# Minibinder mutations against a VapC family toxin

The target was a bacterial type II toxin-antitoxin system VapC family toxin.

Target sequence: MSLTFDTGALIGLERRRHAIRKVFVTAIENDVPIVVPTVVIAEWWRRGAHEKERAAILRSVRVEALGVHTARLAGIAVGLVPGAGTIDAIVMASAALRGDTVYTSDLDDLARLRDRVPEFAAVQVLPA

Starting binder sequence: DDEKAEKRFKATLEFQRQLAVLQEIYARKAKNASEKEKKKIYKEYLEARRKLAEEFRKKLEEIQ

The predicted pose of the binder on its target:
Amino acid sequence: MSLTFDTGALIGLERRRHAIRKVFVTAIENDVPIVVPTVVIAEWWRRGAHEKERAAILRSVRVEALGVHTARLAGIAVGLVPGAGTIDAIVMASAALRGDTVYTSDLDDLARLRDRVPEFAAVQVLPA
Amino acid sequence: DDEKAEKRFKATLEFQRQLAVLQEIYARKAKNASEKEKKKIYKEYLEARRKLAEEFRKKLEEIQ
Repeated sequence: MSLTFDTGALIGLERRRHAIRKVFVTAIENDVPIVVPTVVIAEWWRRGAHEKERAAILRSVRVEALGVHTARLAGIAVGLVPGAGTIDAIVMASAALRGDTVYTSDLDDLARLRDRVPEFAAVQVLPA
Repeated sequence: DDEKAEKRFKATLEFQRQLAVLQEIYARKAKNASEKEKKKIYKEYLEARRKLAEEFRKKLEEIQ
């Protein structure tokens, strides 16, 4: 049993937004893993003044490498939903395979994927 | 808002538990099924998942 955070959720943690920080702390207190796909790390990580804070967040999450099954499902999703972002599709595919809820700042785009891809219909998307 | 965030968190854990039970039921149905039957069972599973998720979304709206 786990949760998935996308790039917007990680940025919200950096900026100490109240709602996502509460989710983060509550998940840790209940031993619920927070999973972050590696493509999200690639989108999120930059050199600079925030590296110490980002490193602390990274130590608190479970990073998941992209496997071929997740990549294929993401590709199917991009084909079904014109204009869908590849990273969004990977996030949703990763969450779908684990049964995770996804926390995101881009609720409309992920909800569109949820609503149009049968394999994603059970993935809950919540605002970060 | 802390209270609402915690309520939503606990509700998502309960949904994920219910989804895991649903998955186990359909996995058991598929265990000794032919390939043609497995495709049918999978489609039924996806529809059952969709209905459960829809019910859960209604519950989340009540927390807001």

All structures and binding effects were computational predictions, with no experimental measurements used.

## 1. Phe9→Met

With Phe9→Met, the binder was predicted to bind worse than the starting design, which remained the baseline. Phe9, in the binder's first helix, had rested against target Leu3, Thr26 and Ala27. The mutant could not be placed reliably, suggesting that this patch suited a rigid ring better than a flexible chain.

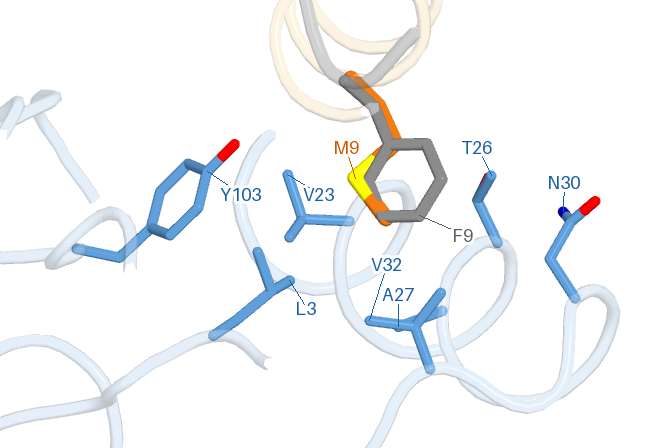
Phe9→Met near target Leu3, Thr26 and Ala27, with the old side chain gray, the new one orange and target residues blue. These views use one predicted model apiece and draw its polar contacts as dashes; a bond that most other predictions lack is treated as absent in the text.

## 2. Glu6→Ala + Gln16→Lys + Arg49→Phe + Ala53→Leu

Of the baseline and this mutant, the better predicted binder was the baseline. Glu6 had grazed target Lys22, Gln16 had hydrogen-bonded to target Ser2 and Thr101, and Arg49 and Ala53 had lain against target Ala122. No dependable binding mode emerged, and the mutations' effects could not be separated.

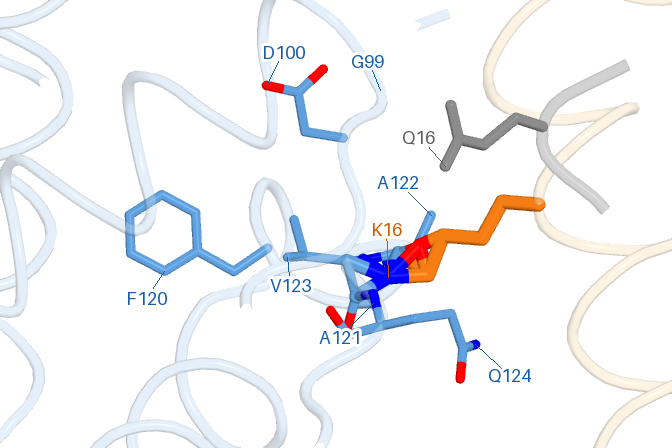
Gln16→Lys with target Gly99, Asp100, Ala122 and Gln124.

## 3. Ala53→Leu

The computed effect of Ala53→Leu alone was a reduction in binding relative to the baseline. Ala53, in the second helix, had packed against target Ala122, whereas the mutant's position was uncertain. Leucine was probably too bulky for such a close approach.

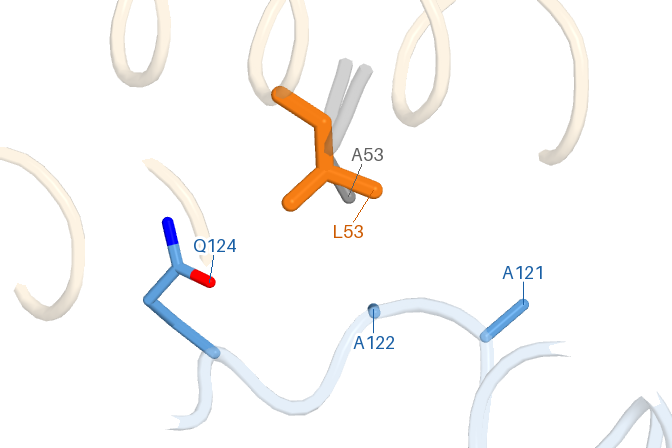
Ala53→Leu beside target Ala121, Ala122 and Gln124.

## 4. Phe15→His

Predicted binding strength for Phe15→His was higher than for the baseline, and the mutation was kept. Phe15, in the first helix, had touched target Ala122 and Gln124, while histidine retained only Gln124, a polar neighbor it may have suited better. The binder shifted, giving Asp2 a salt bridge to target Lys22 and Gln16 a hydrogen bond to the target's Gly99 backbone, although Thr12, Arg49 and Ala53 lost some packing.

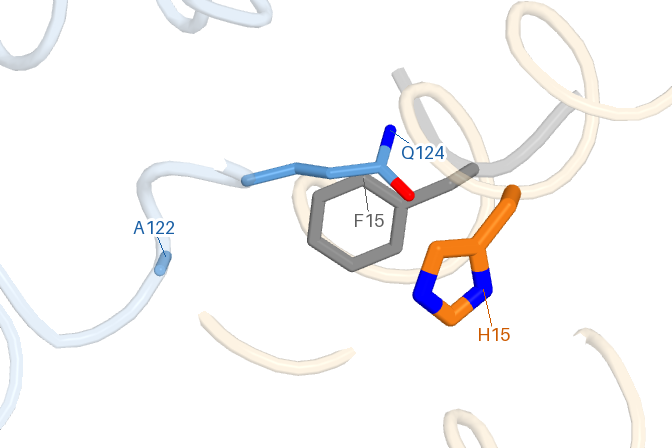
Phe15→His beside target Ala122 and Gln124.

## 5. Gln16→Ala

Carrying Gln16→Ala, the binder formed a far weaker predicted interaction than the baseline did. From the first helix, Gln16 had hydrogen-bonded to target Thr101 and the backbones of Ser2 and Gly99, while packing against Met1, Gly99 and Asp100. Alanine lacks the amide that tied these target loops to the binder, which probably explained why no reliable complex was found.

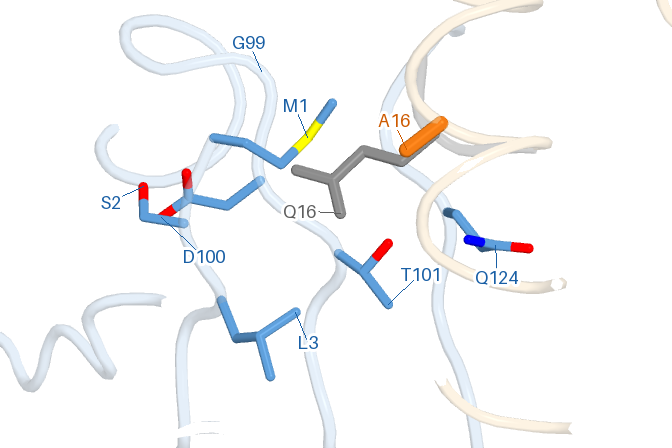
Gln16→Ala laid onto the earlier pose, near target Met1, Ser2, Gly99, Asp100 and Thr101.

## 6. Thr12→Val

When Thr12→Val was made, the binder was predicted to bind better, and the mutant became the baseline. Thr12, in the first helix, had packed against target Leu126. Valine kept that contact, reached target Thr101 and gained a backbone hydrogen bond to target Gln124. Replacing a hydroxyl with a methyl preserved the branched shape and probably suited the nonpolar surface of these target strands and loops.

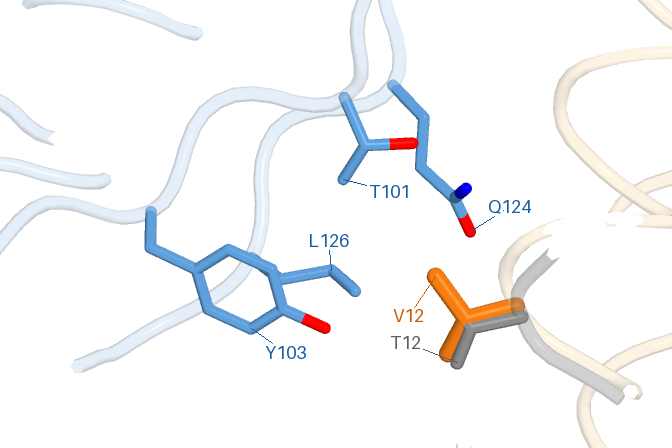
Thr12→Val among target Thr101, Tyr103, Gln124 and Leu126.

## 7. Ala5→Phe

Between the baseline and the Ala5→Phe mutant, the predictions favored the baseline by a wide margin. Ala5, early in the first helix, had only brushed target Lys22 and Thr26. The ring packed against target Lys22 and Val23, but the binder moved, separating Leu19 from target Gln124 and Tyr45 from target Ala121. In this background, the local gain apparently cost more elsewhere.

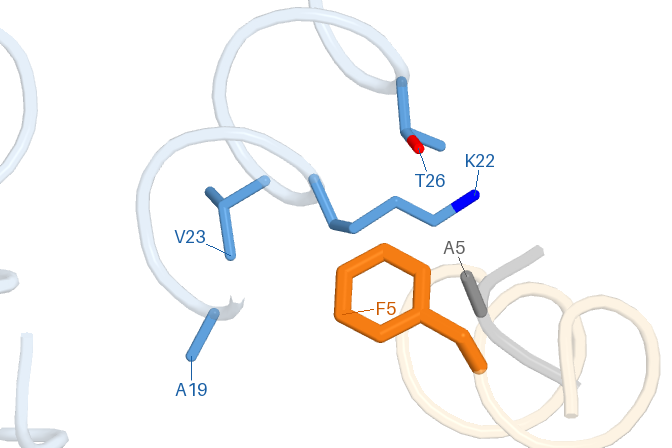
Ala5→Phe beside target Lys22, Val23 and Thr26.

## 8. Arg49→Leu

Judged against the baseline, Arg49→Leu caused a large reduction in computed binding. Although close to the like-charged target Arg114, Arg49 in the second helix had formed a salt bridge with target Asp115 and a hydrogen bond to the target's Ala121 backbone. Leucine instead packed against target Glu119 and Ala122. The binder shifted and gained other contacts, but Asp2 lost target Lys22 and Glu6 lost target Asn30. This baseline seemed to depend on the arginine's polar links.

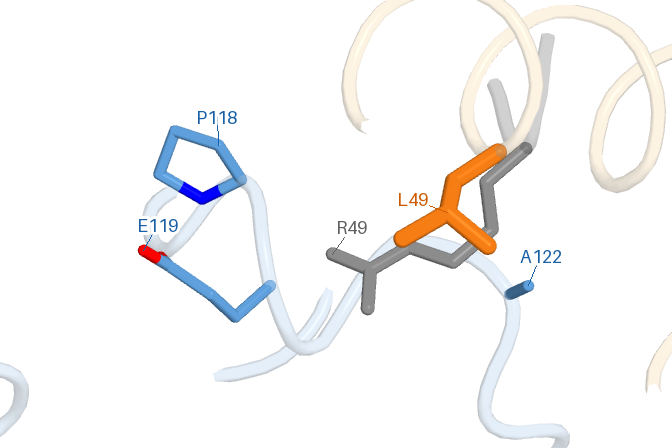
Arg49→Leu near target Pro118, Glu119 and Ala122, with the old binder laid onto the new pose.

## 9. Asp1→Ser + Glu6→Thr + Leu13→Phe + Arg49→Tyr

Modelled binding strength for this mutant was far lower than for the baseline. Asp1 had only skimmed target His18, and Leu13 target Met1, Leu3 and Val32. Glu6 had hydrogen-bonded to target Asn30, and Arg49 had paired with target Asp115. Losing those polar links may have mattered, but the mutant had no trustworthy placement and no single cause could be identified.

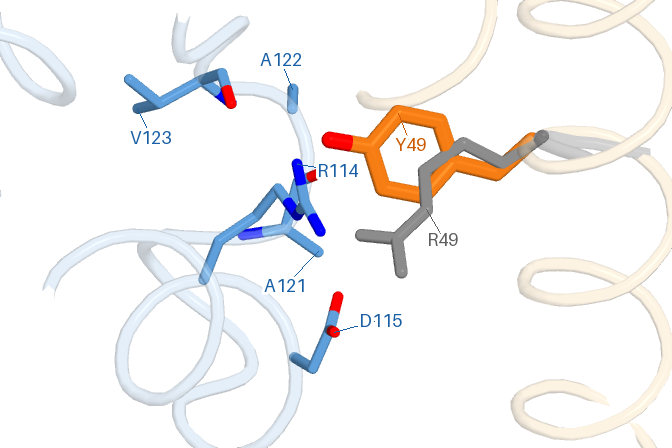
Arg49→Tyr laid onto the earlier pose, near target Arg114, Asp115 and Ala121.

## 10. Leu19→Asn + Gln23→Arg

Carrying Leu19→Asn + Gln23→Arg, the binder made a much weaker predicted interaction than the baseline. In the first helix, Leu19 had covered target Ala122 and Gln124, and Gln23 had touched Ala122. Asn19 found no lasting partner, while Arg23 hydrogen-bonded to the target's Arg98 backbone. Hydrogen bonds from Glu6 and Val12 also disappeared. Lost hydrophobic cover was a plausible cause, though neither mutation was tested alone.

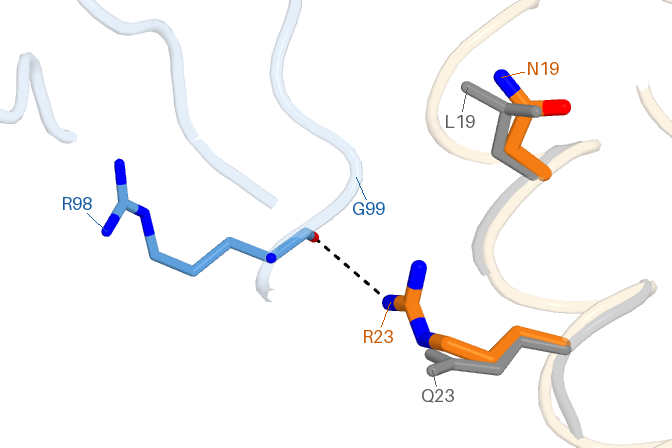
Leu19→Asn + Gln23→Arg near target Arg98 and Gly99, with the old binder laid onto the new pose.

## 11. Phe56→Ile

With Phe56→Ile, the binder was expected to bind far worse than the baseline. Phe56, in the second helix, had only grazed target Gln124 and Leu126, and isoleucine actually packed against Gln124. However, the binder shifted, Glu6 replaced Asp2 as the partner of target Lys22, and Glu6's hydrogen bond to target Asn30 broke. The ring may have helped position the helices, since its direct contacts did not explain the loss.

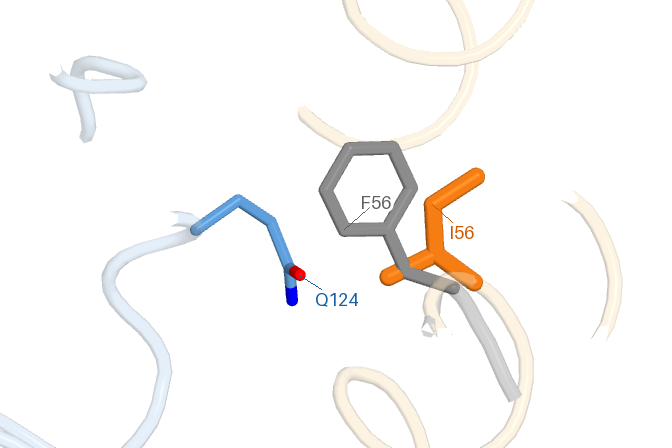
Phe56→Ile beside target Gln124, with the old binder laid onto the new pose.

## 12. Glu44→Gln

Of the baseline and the Glu44→Gln mutant, neither was clearly the better predicted binder, so the baseline stayed. Neither side chain at this second-helix position contacted the target consistently. Removing the charge seemed to matter little, even though Arg17 lost its packing against target Met1.

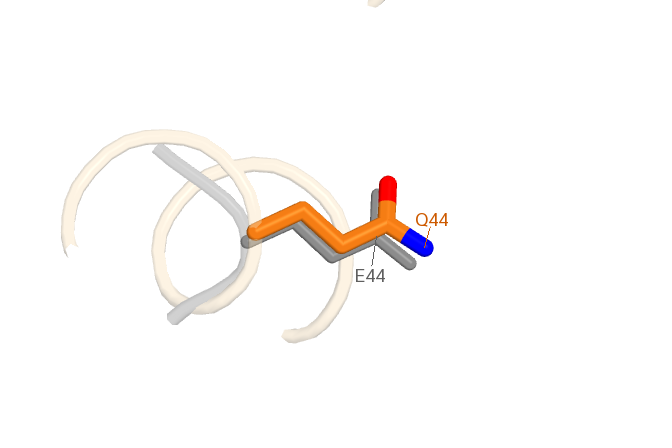
Glu44→Gln, with no target residue close enough to be drawn.

## 13. His15→Asn + Leu60→Tyr

The predicted effect of His15→Asn + Leu60→Tyr was an improvement on the baseline, and both mutations were kept. Asn15 only brushed target Gln124, where histidine had packed. Tyr60, late in the second helix, reached target Leu126, whereas leucine had lacked a stable contact.

The binder shifted, bringing Leu13 onto target Val32 and Arg49 onto target Ala122. Ala53 gained a backbone hydrogen bond to target Gln124 as Val12 lost its own. The larger ring may have extended the interface usefully, but the credit belonged to the pair.

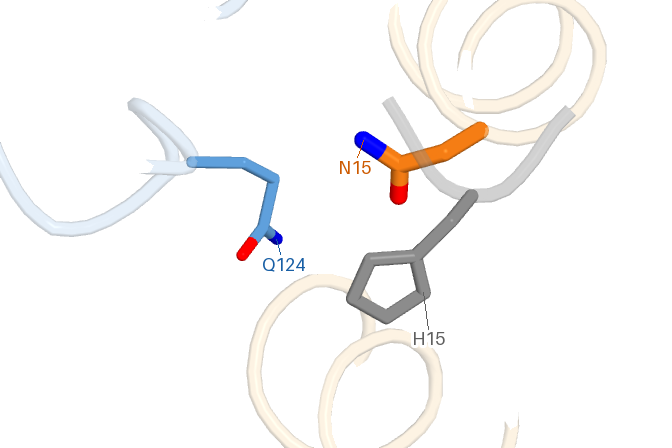
His15→Asn beside target Gln124.

## 14. Arg57→Thr

Binding strength for Arg57→Thr was computed to be lower than for the baseline. Arg57, in the second helix, had sat near target Arg114, and threonine made no persistent contact. Removing that apparent repulsion did not help. Ala53 lost its backbone hydrogen bond to target Gln124, perhaps because threonine, a poorer helix former, disturbed the local geometry.

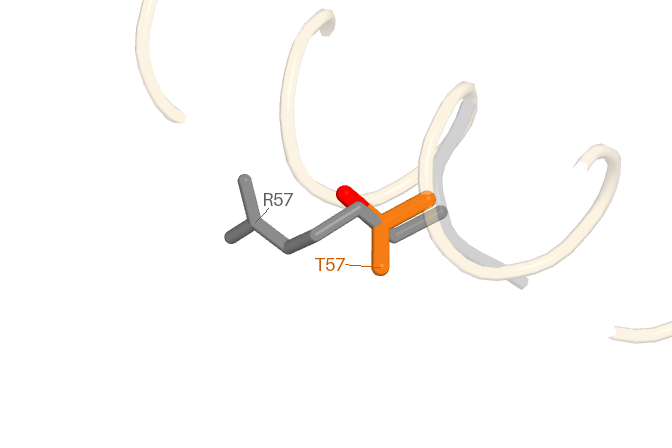
Arg57→Thr with the old binder laid onto the new pose and no target residue close enough to be drawn.

## 15. Phe56→Met

Carrying Phe56→Met, the binder formed a far weaker modelled interaction than the baseline. Phe56 had packed against target Gln124, but methionine did not stay in contact. Asn15 gained a hydrogen bond to that target residue while Ala53 lost one. Together with the isoleucine result, this suggested that position 56 needed the ring's shape as well as its hydrophobicity.

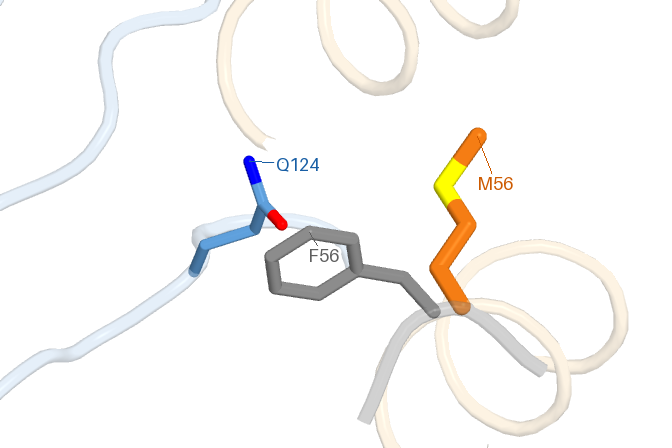
Phe56→Met beside target Gln124.

## 16. Phe9→Tyr + Asn15→Leu + Leu46→Gly + Tyr60→Gln

When these mutations were combined, the binder was predicted to bind far worse than the baseline. Phe9 had packed against target Thr26, Ala27, Asn30 and Val32, and Tyr60 against target Leu126. Asn15 and Leu46 had lightly touched target Gln124 and Pro118, respectively. No convincing complex remained. A buried hydroxyl, a helix loosened by glycine or the lost ring at position 60 could each have contributed.

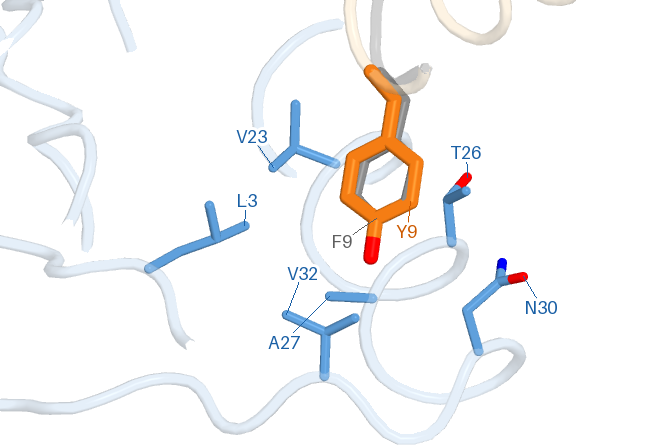
Phe9→Tyr laid onto the earlier pose, near target Thr26, Ala27, Asn30 and Val32.

## 17. Phe9→Ser

Of the baseline and the Phe9→Ser mutant, the baseline was by far the better predicted binder. Phe9 had covered target Thr26, Ala27, Asn30 and Val32, and the mutant could not be positioned with confidence. Small, polar serine presumably left this patch unfilled, reinforcing the preference for phenylalanine seen with methionine.

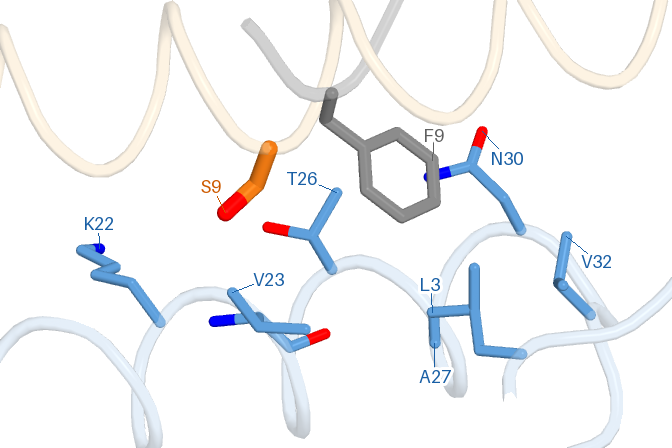
Phe9→Ser near target Leu3, Thr26, Ala27, Asn30 and Val32.

## 18. Ala5→Phe

Judged against the current baseline, Ala5→Phe improved predicted binding, and it was kept. Ala5 had touched target Lys22, while the ring spread across Lys22, Val23 and Thr26 of that target helix. Phe9 exchanged target Asn30 and Val32 for Leu3, and Arg57 gained a hydrogen bond to target Gln124. Since mutant 7, the baseline had acquired Asn15 and Tyr60, and the resulting orientation probably let the ring fit without displacing the binder.

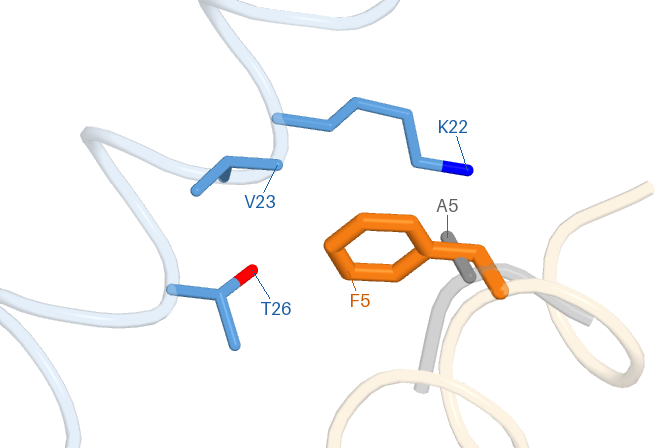
Ala5→Phe beside target Lys22, Val23 and Thr26.

## 19. Gln23→Lys + Arg49→Leu + Ala53→Gly + Gln64→His

Predicted binding strength for this mutant was higher than for the baseline, and all its mutations were kept. Lys23 hydrogen-bonded to the target's Ala96 backbone, where glutamine had lacked a regular partner. Leu49 retained arginine's packing against target Ala122 and added Glu119. Gly53 left target Ala122 but preserved the backbone hydrogen bond to Gln124. Position 64, at the binder's end, remained out of steady contact.

Tyr42 also gained a hydrogen bond to target Glu119, and Leu19 reached target Gly99. Unlike in mutant 8, Arg49 had no salt bridge to lose, which may have made leucine acceptable. No mutation could be credited individually.

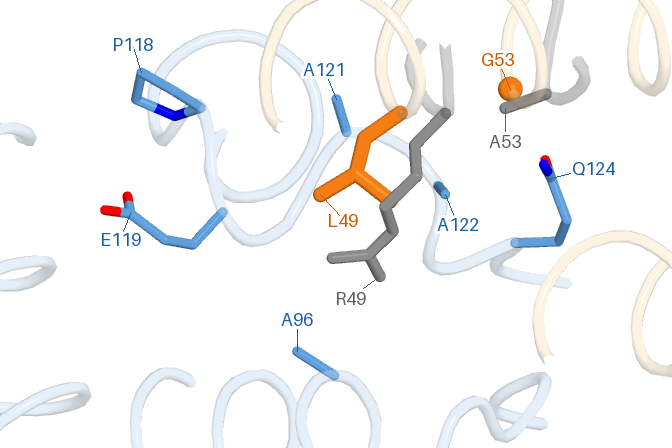
Arg49→Leu + Ala53→Gly near target Glu119, Ala122 and Gln124.

## Final design

Mutant 19 was the best design overall, with a confidently modelled interface and far better predicted binding than the start. It carried Ala5→Phe + Thr12→Val + Phe15→Asn + Gln23→Lys + Arg49→Leu + Ala53→Gly + Leu60→Tyr + Gln64→His.

Final binder sequence: DDEKFEKRFKAVLENQRQLAVLKEIYARKAKNASEKEKKKIYKEYLEALRKLGEEFRKKYEEIH

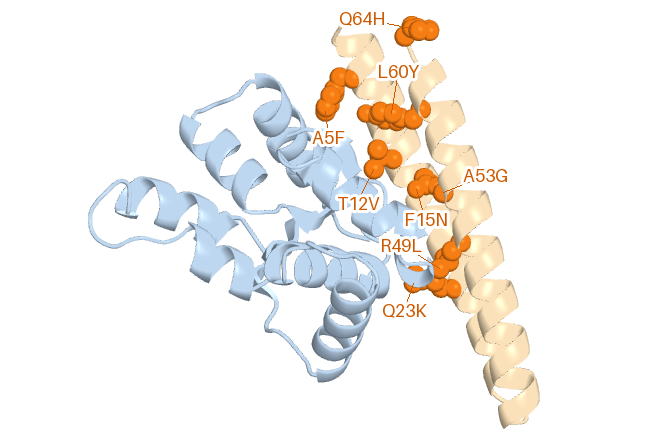
The final complex, with the target pale blue, the binder pale orange and side chains differing from the start as orange spheres.

## What the predictions favored

On the binder's first helix, the predictions favored phenylalanine at position 9 against target Leu3, Thr26 and Ala27, valine at 12 against target Thr101, and glutamine at 16 to hydrogen-bond with target Ser2 and Thr101. Polar residues at 15 featured in improved designs. Leu13 and Leu19 supplied hydrophobic packing, while Asp2 and Lys23 made polar links to target Lys22 and Ala96.

On the second helix, they favored a small residue at 53, phenylalanine at 56 and arginine at 57, all near target Gln124. The best design also placed Tyr60 on target Leu126, and Tyr42, Leu46 and Leu49 along the target's Pro118–Ala122 stretch.

The changes to avoid were removing the rings at 9 or 56, stripping the amide from 16, enlarging 53 to leucine and shortening 57 to threonine. Phenylalanine at 5 and leucine at 49 depended on context, appearing in better predicted binders only once other positions had changed.